# A minibinder for the alpha subunit of protocatechuate 3,4-dioxygenase

The starting design is a helical minibinder of 67 residues that lies against the alpha subunit of bacterial protocatechuate 3,4-dioxygenase, using its first two helices. Every structure and outcome described here is a computed prediction, and none has been measured.

Target sequence: MTTPSQTVGPFFGHALPYEGGPEIVAGARRDAIRVHGRVYDGAGAPVPDALVEIWQADETGTIPRGPGGLRRAVGGFSGFGRCPTGADGSYWFSTVKPGPVGAGAPYLAVLVFARGLLKPVFTRLYFPEDAHDEDPLLAEVPVARRDTLIAEREADGSYRFDIHLQGERETVFLGF

Starting binder: QSLYEKIVEEYIEKLADELMEMFQKAYKKGKISKPELKFFLDLMANKFPDNEKARKKIERVKKQYGL

Co-folded model of the target and the binder:
């Protein structure tokens, strides 16, 4: 049995070592975007021992080439980032807005690992400035729930995306 | 030490299996397209570049779907 307050533990730590963490691209890049939010459980409490991962294409919708999982060069785009949540459930990333993959709107794939989850949960972060009405996945999400997949653009230009693992405000996860 | 490395490798293999199952289920349920399945599998290969068993499993799944 592992405790909720320990680090991500041997399983998370070994499975998820990755240089760079939440800084997928340097924050100083002119095209960098900031993404942040909090992870909540079904009771609305923050989840401080979660690990949030972003999986994404580059700004042209292309997969990065080379040894992505172990590459740590500043400015080298891996398509992958991870951020453990803080005590208040908060996470953040510095990245670029991806181009679309396939026919849909651009998105960041979001995975969350948390104590109490047997498998990671998987969702998408869509951007509010994009047209979504022809996105094949959003078309299958009930209209009332689509907003759980769309980030909010904040006054400072960052994107806020809260993740609710359960409950009435539950983020829509790609079901398995 | 090889024991530590072996534990890490087995964990990576198990994680890769779980992620591949998740993406395949999403595809079979129509939640992601075939190009998106390819996208996730290619990113997964980048995520586990040093684990030969994980890479072979990913390639096998790609071949299963004509990717």
């Amino acid at each position: 049995m592992t405790t909720p307050s320990q680090t991500v533990g041997p399983f998370f730590g070994h499975a998820l070592p990755y240089e760079g963490g939440p800084e997928i691209v340097a924050g100083a890049r002119r095209d960098a975007i900031r993404v942040h939010g909090r992870v909540y459980d079904g009771a609305g409490a923050p989840v401080p021992d979660a690990l949030v991962e972003i999986w994404q294409a580059d700004e042209t919708g292309t997969i990065p080439r080379g040894p992505g999982g172990l590459r740590r060069a500043v400015g080298g785009f891996s398509g992958f980032g991870r951020c453990p949540t803080g005590a208040d459930g908060s996470y953040w990333f510095s990245t670029v807005k991806p181009g679309p993959v396939g026919a849909g709107a651009p998105y960041l794939a979001v995975l969350v690992f948390a104590r109490g989850l047997l498998k990671p949960v998987f969702t998408r972060l869509y951007f509010p400035e994009d047209a979504h009405d022809e996105d094949p996945l959003l078309a299958e999400v009930p209209v009332a729930r689509r907003d759980t997949l769309i980030a909010e653009r904040e006054a400072d230009g960052s994107y806020r995306f809260d993740i609710h693992l359960q409950g009435e405000r539950e983020t829509v996860f790609l079901g398995f | 030490q090889s024991l530590y490395e072996k534990i890490v490798e087995e964990y990576i293999e198990k994680l890769a299996d779980e992620l591949m199952e998740m993406f395949q289920k999403a595809y079979k349920k129509g939640k992601i397209s075939k190009p998106e399945l390819k996208f996730f599998l290619d990113l997964m290969a980048n995520k586990f570049p040093d684990n030969e068993k994980a890479r072979k499993k990913i390639e096998r799944v790609k071949k299963q779907y004509g990717l």

On binder helix 1, L19 and F23 rest on target W55, while M22, K25 and A26 gather around target F176. On helix 2, binder F39, F40, L43 and M44 cover a largely hydrophobic surface that includes target W55, I63, Y107 and F122. Binder E36 forms a salt bridge with target R124 and a hydrogen bond with target Y107, and binder K47 pairs with target E53. Each round makes substitutions in the template, the best design so far, and is judged against it.

Round 1. Here E21F/M22Q is predicted to lower binding. Binder position 21 makes no lasting contact with either side chain. M22 lies against target F122 and F176, whereas Q22 keeps only F176, so a polar amide probably suits this aromatic patch less well. Binder K25 gains a hydrogen bond to the backbone of target F176, but the template stays.

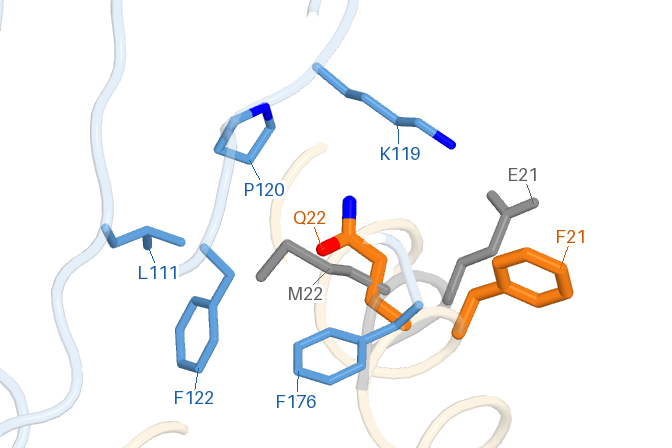
M22Q and E21F near target F122 and F176, with old side chains in gray, new ones in orange and target residues in blue. Only one of the repeated predictions is pictured each time, with dashes for its possible hydrogen bonds; the text follows the consensus of the predictions, so the two can differ.

Round 2. The V8N/F40V/L43W variant, modelled with the target, is seemingly a much weaker binder. It finds no reliable placement, so we have only the old contacts to go on. Binder V8 has no steady partner, F40 covers target Y107, A109 and F122, and L43 fits against target W55 and I63. Valine may leave a hollow and tryptophan may crowd its site, though the effects cannot be separated.

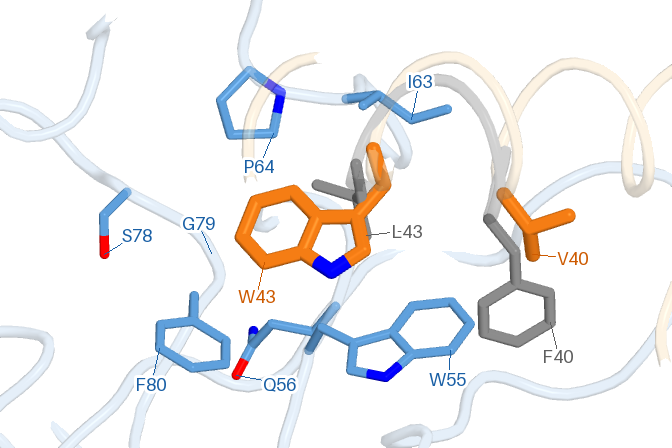
L43W and F40V, with target W55, Q56, I63 and F80.

Round 3. K25V/D50E, applied to the template, yields a looser binder in the prediction. Valine keeps the lysine's contact with target F176, and E50 gives up a marginal one with target L70. Elsewhere, binder Y4 reaches target F11, but binder F39 loses target V101 and binder L43 loses target I63. Helix 2 may be less well seated, although the local contacts do not show why.

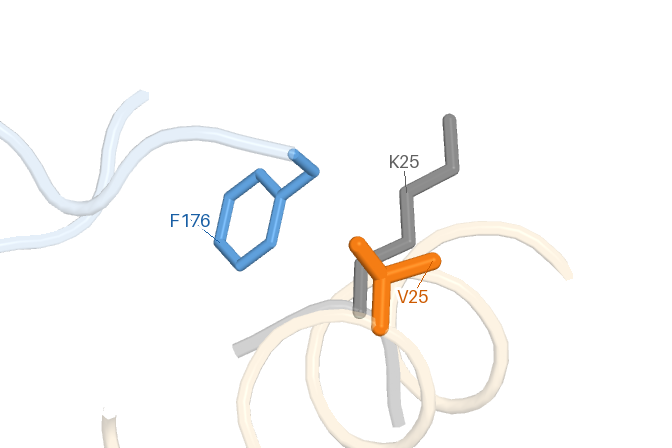
K25V beside target F176.

Round 4. With L19M/E36Q, predicted binding falls sharply. The complex is too uncertain to read. Glutamine can still form hydrogen bonds, but it lacks the charge that pairs binder E36 with target R124. Methionine changes the shape that binder position 19 offers to target W55. Either could be responsible, and the starting design remains the template.

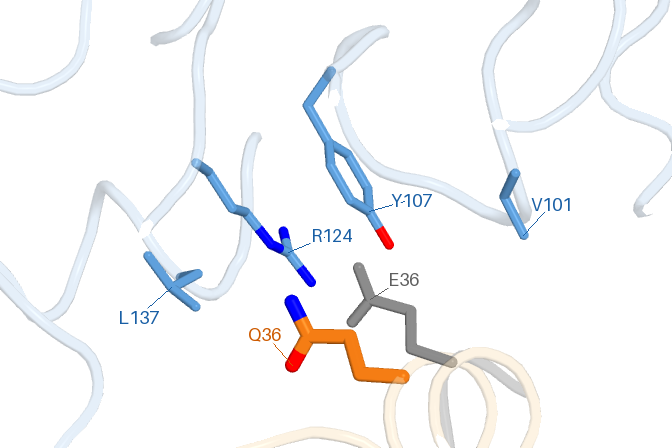
E36Q among target V101, Y107, R124 and L137.

Round 5. The Y11F/L15V variant looks like a weaker binder in the model. In the template, binder Y11 leans on target F11 and hydrogen-bonds to its backbone, and binder L15 meets target F113. The pose moves, and neither replacement holds a steady contact. Losing a hydroxyl and shortening a nearby side chain plausibly loosen this stretch of helix 1.

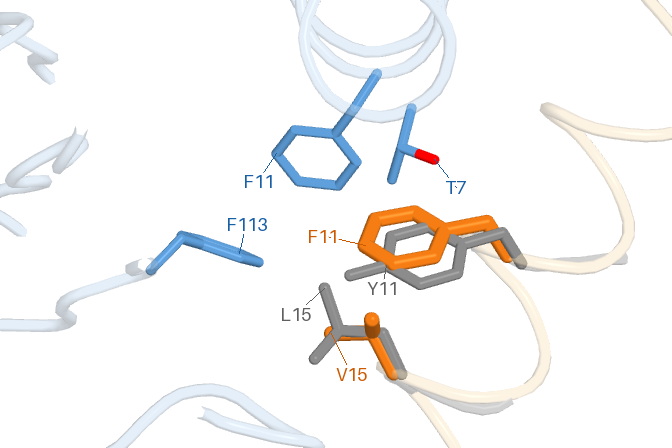
Y11F and L15V near target T7, F11 and F113, with the old binder laid onto the new pose.

Round 6. Y11V/G30K/N46L yields a binder predicted to be about equivalent to the template, which is kept. Binder V11 trades target F11 for F12 and L16, and K30 loses the glycine's faint contact with target E140. Binder L46 gives up a hydrogen bond to the backbone of target P64 and settles against target L70 and R71. Both hydrogen bonds seem replaceable by nonpolar contact, unless gains and losses are cancelling.

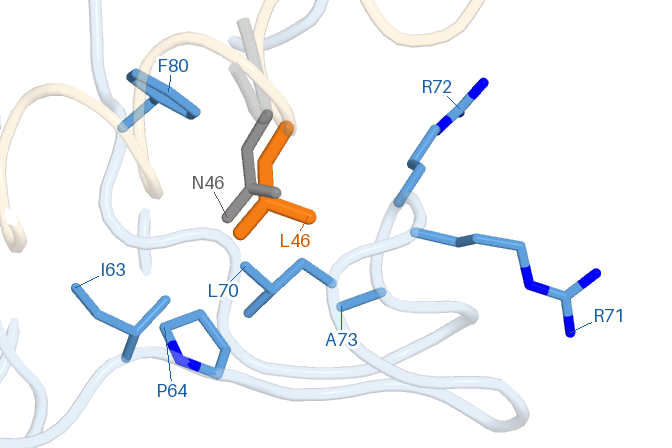
N46L, with target P64, L70 and R71.

Round 7. Here L15W/A26P is expected to reduce binding. The tryptophan leaves target F113 for K119 and P120, and the proline moves from target F176 to G175. As the pose shifts, binder Y11 picks up target F113 and binder N46 loses its hydrogen bond to the target backbone. The indole may be too bulky, and proline, lacking an amide hydrogen, may disturb helix 1.

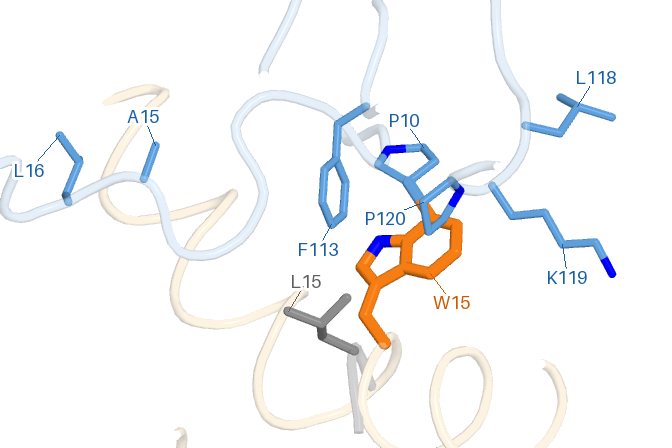
L15W, with target F113, K119 and P120.

Round 8. The L19A/D42L variant appears to be a far weaker binder when modelled. It has no dependable position on the target. Alanine would remove most of the side chain that binder L19 sets against target W55. Leucine might seem a natural partner for target I63, which binder D42 touches, but any benefit is hidden in the joint result.

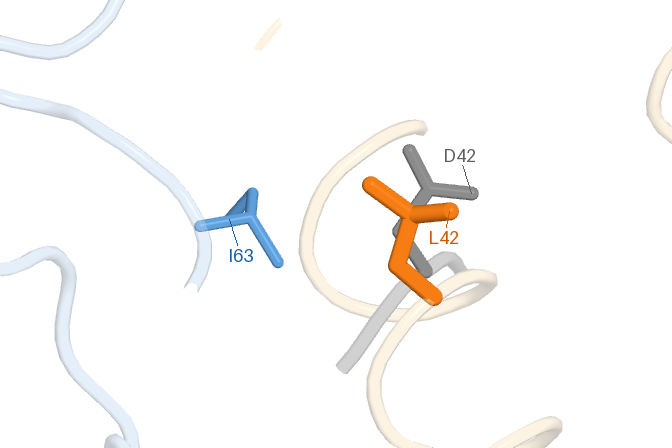
D42L beside target I63, with the variant laid onto the earlier design's pose.

Round 9. V8A/F39R gives a much looser predicted binder. Again, no trustworthy complex emerges. Binder V8 has no steady contact to lose, so suspicion falls on binder F39, which nestles among target Q56, A57, I63 and V101. Arginine would bring a charge into a site with no acidic partner among those residues.

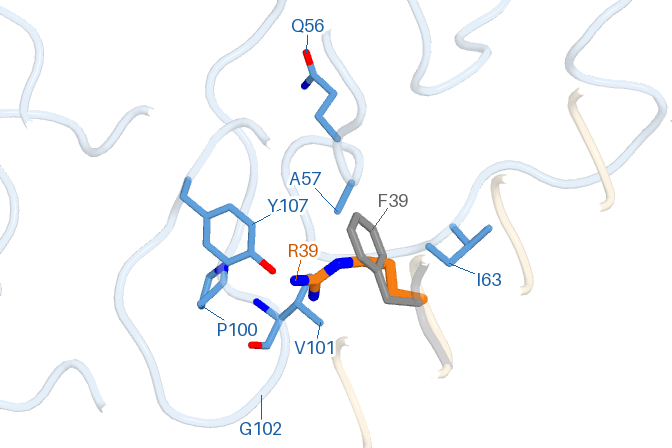
F39R among target Q56, A57, I63 and V101, with the variant laid onto the earlier design's pose.

Round 10. Here F40Y/P49Y is predicted to raise binding. Binder Y40 keeps target F122 and adds a hydrogen bond to target R124, in place of the contacts with Y107 and A109. The site seems to welcome a ring with a polar tip. In the binder's loop, position 49 moves from target L70 to P67, and binder F39 also gains target Y107. Either substitution may contribute, and both enter the template.

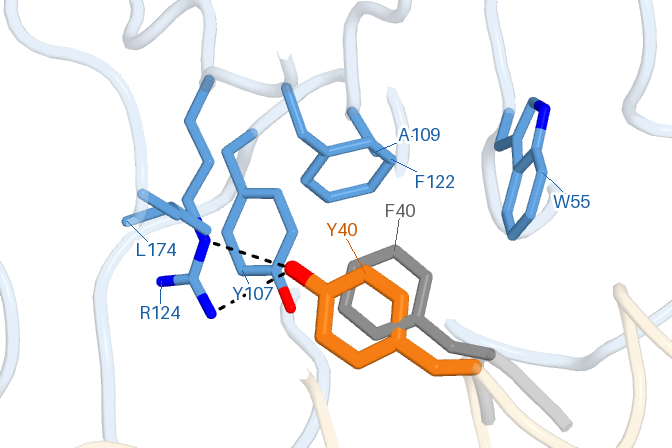
F40Y, with target Y107, A109, F122 and R124.

Round 11. The L15E/K31L variant, modelled in the complex, is seemingly a stronger binder. Binder L15 now lies on target P120, while the glutamate reaches F113 and comes close to target E53, a like charge. Binder position 31 exchanges a glancing contact with target L137 for a firmer one with E140. These changes explain the gain poorly, but helix 1 also makes new contacts, including binder V8 with target G13 and binder I12 with target L70. Both substitutions are carried forward.

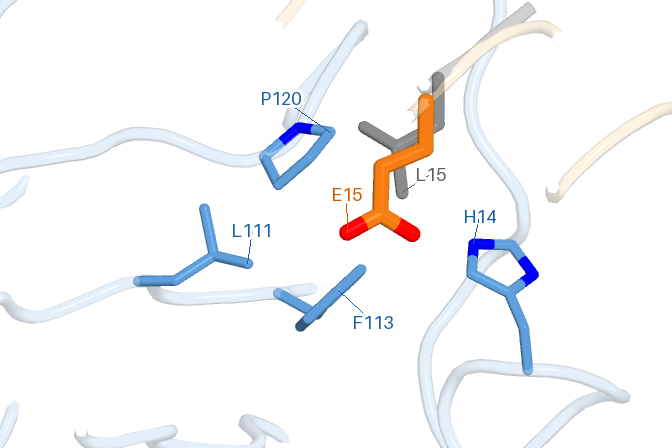
L15E, with target H14, F113 and P120.

Round 12. F39M/L43I/D50K, applied to the new template, yields a tighter binder in the prediction. Binder M39 keeps all of the phenylalanine's partners, so a ring appears unnecessary there. Binder I43 holds target W55 and I63 and swaps F80 for Q56 and G79. The charge reversal at binder position 50 replaces a salt bridge to target R71 with one to target E19. The pose shifts, bringing binder V8 and Y11 onto target F12, L16 and P17. The credit cannot be divided, and all three substitutions join the template.

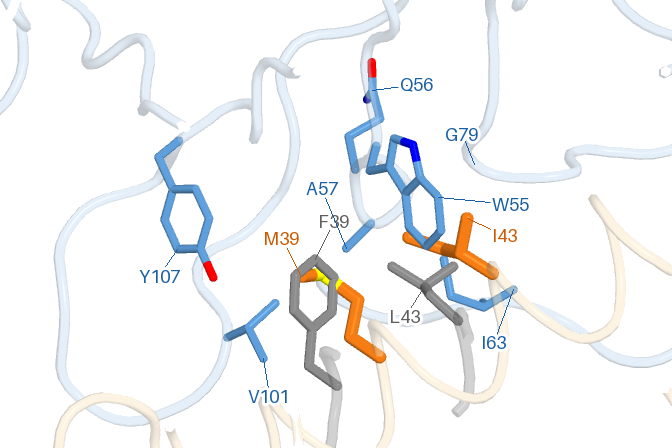
F39M and L43I, with target W55, Q56, I63, V101 and Y107.

Round 13. With E15T/M44L/N46Q, computed binding drops steeply. In the current template, binder E15 hydrogen-bonds to target Y18, and binder N46 lies against target R71 and hydrogen-bonds to the backbone of S78. T15 meets only target P120 and Q46 only G68, while L44 keeps the methionine's contact with target W55. The pose moves, and binder V8 and Y11 lose target F12, L16 and P17. The lost hydrogen bonds may have helped hold that arrangement, and the template stands.

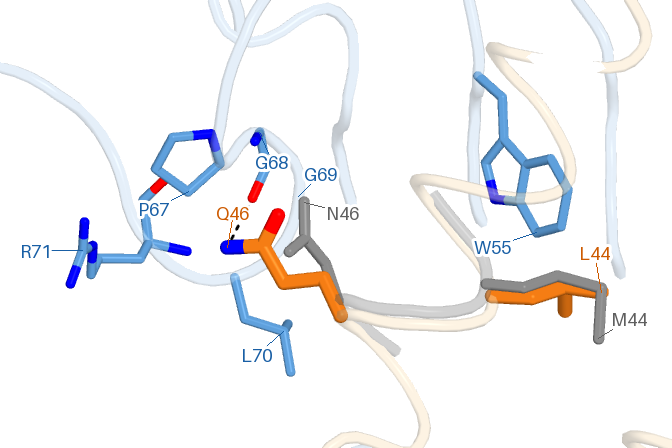
N46Q and M44L near target W55, G68 and R71, with the old binder laid onto the new pose.

Round 14. The L19F/S33E/E36A variant comes out as a much weaker binder in the model. Binder F19 extends beyond target W55 to L111 and F113, and position 33 stays peripheral. Binder A36 can make neither the salt bridge to target R124 nor the hydrogen bond to Y107, which is the most obvious cost. The larger ring may also displace helix 1, since binder I12 and E15 no longer rest on target Y18. The variant is set aside.

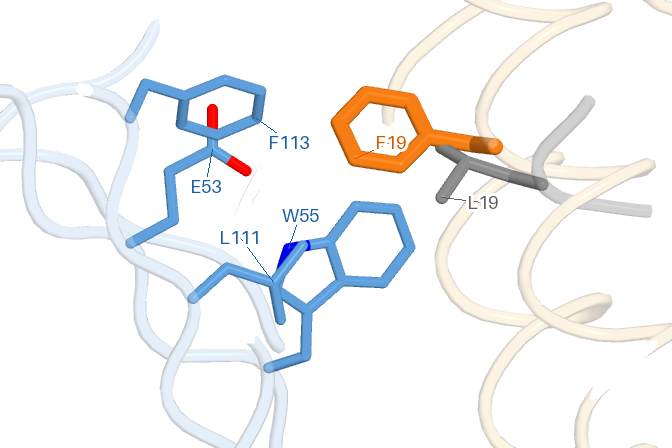
L19F, with target E53, W55, L111 and F113.

Round 15. K47L/E59D yields a far looser predicted binder. Leucine at binder position 47 keeps target W55 and F80 but loses Y18 and the salt bridge to E53. That seems to outweigh any relief from moving a positive charge away from target R82. Binder E59 only brushes target R65, and the aspartate has no steady contact. The pose shifts and helix 1 loses target L16 and P17, so the template is unchanged.

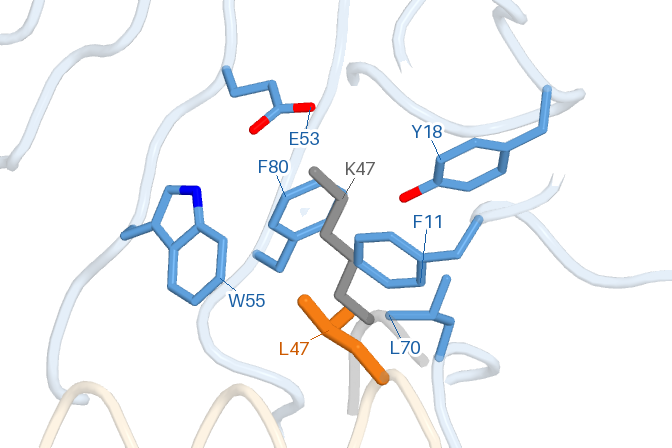
K47L, with target Y18, E53, W55 and F80.

The best design overall comes from round 12 and carries L15E/K31L/F39M/F40Y/L43I/P49Y/D50K. It is predicted to bind far better than the starting design, and its interface is modelled with confidence.

Final binder: QSLYEKIVEEYIEKEADELMEMFQKAYKKGLISKPELKMYLDIMANKFYKNEKARKKIERVKKQYGL

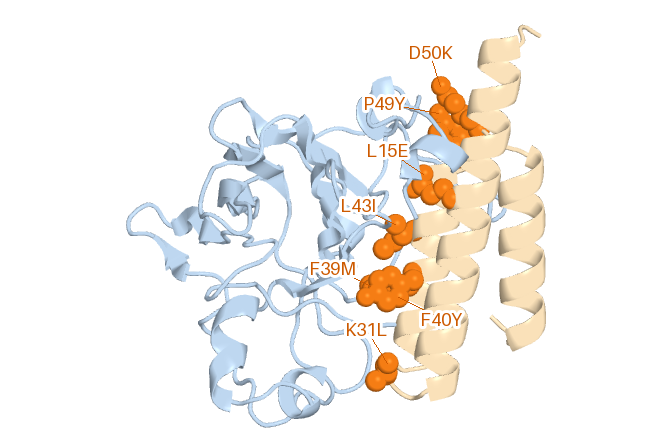
The whole final complex, with the target in pale blue, the binder in pale orange and the side chains that differ from the start as orange spheres.

Because the substitutions came in groups, preferences at single positions remain inferences. The predictions favor a hydrophobic core around target W55, I63 and F122, supplied by binder L19, M22, F23, M39, I43 and M44. Position 39 accepts phenylalanine or methionine, and position 43 leucine or isoleucine. Position 40 favors an aromatic ring, and the final tyrosine hydrogen-bonds to target Y107.

Around that core, the predictions favor an acid at binder position 36 for target R124 and a lysine at 47 for target E53. The best design also uses binder E15 against target Y18, binder N46 against the backbone of target S78, and binder Y49 and K50 against target E19. Binder V8, Y11 and I12 provide nonpolar cover for target F12, L16, P17 and Y18.

The changes to avoid are those that recur in, or best explain, the poorer predictions. On the binder, these are removing the charge at 36 or 47, replacing L19, and putting glutamine at 22, proline at 26, arginine at 39, valine at 40 or tryptophan at 43. At position 15, valine, threonine and tryptophan all appear in variants predicted to bind less well.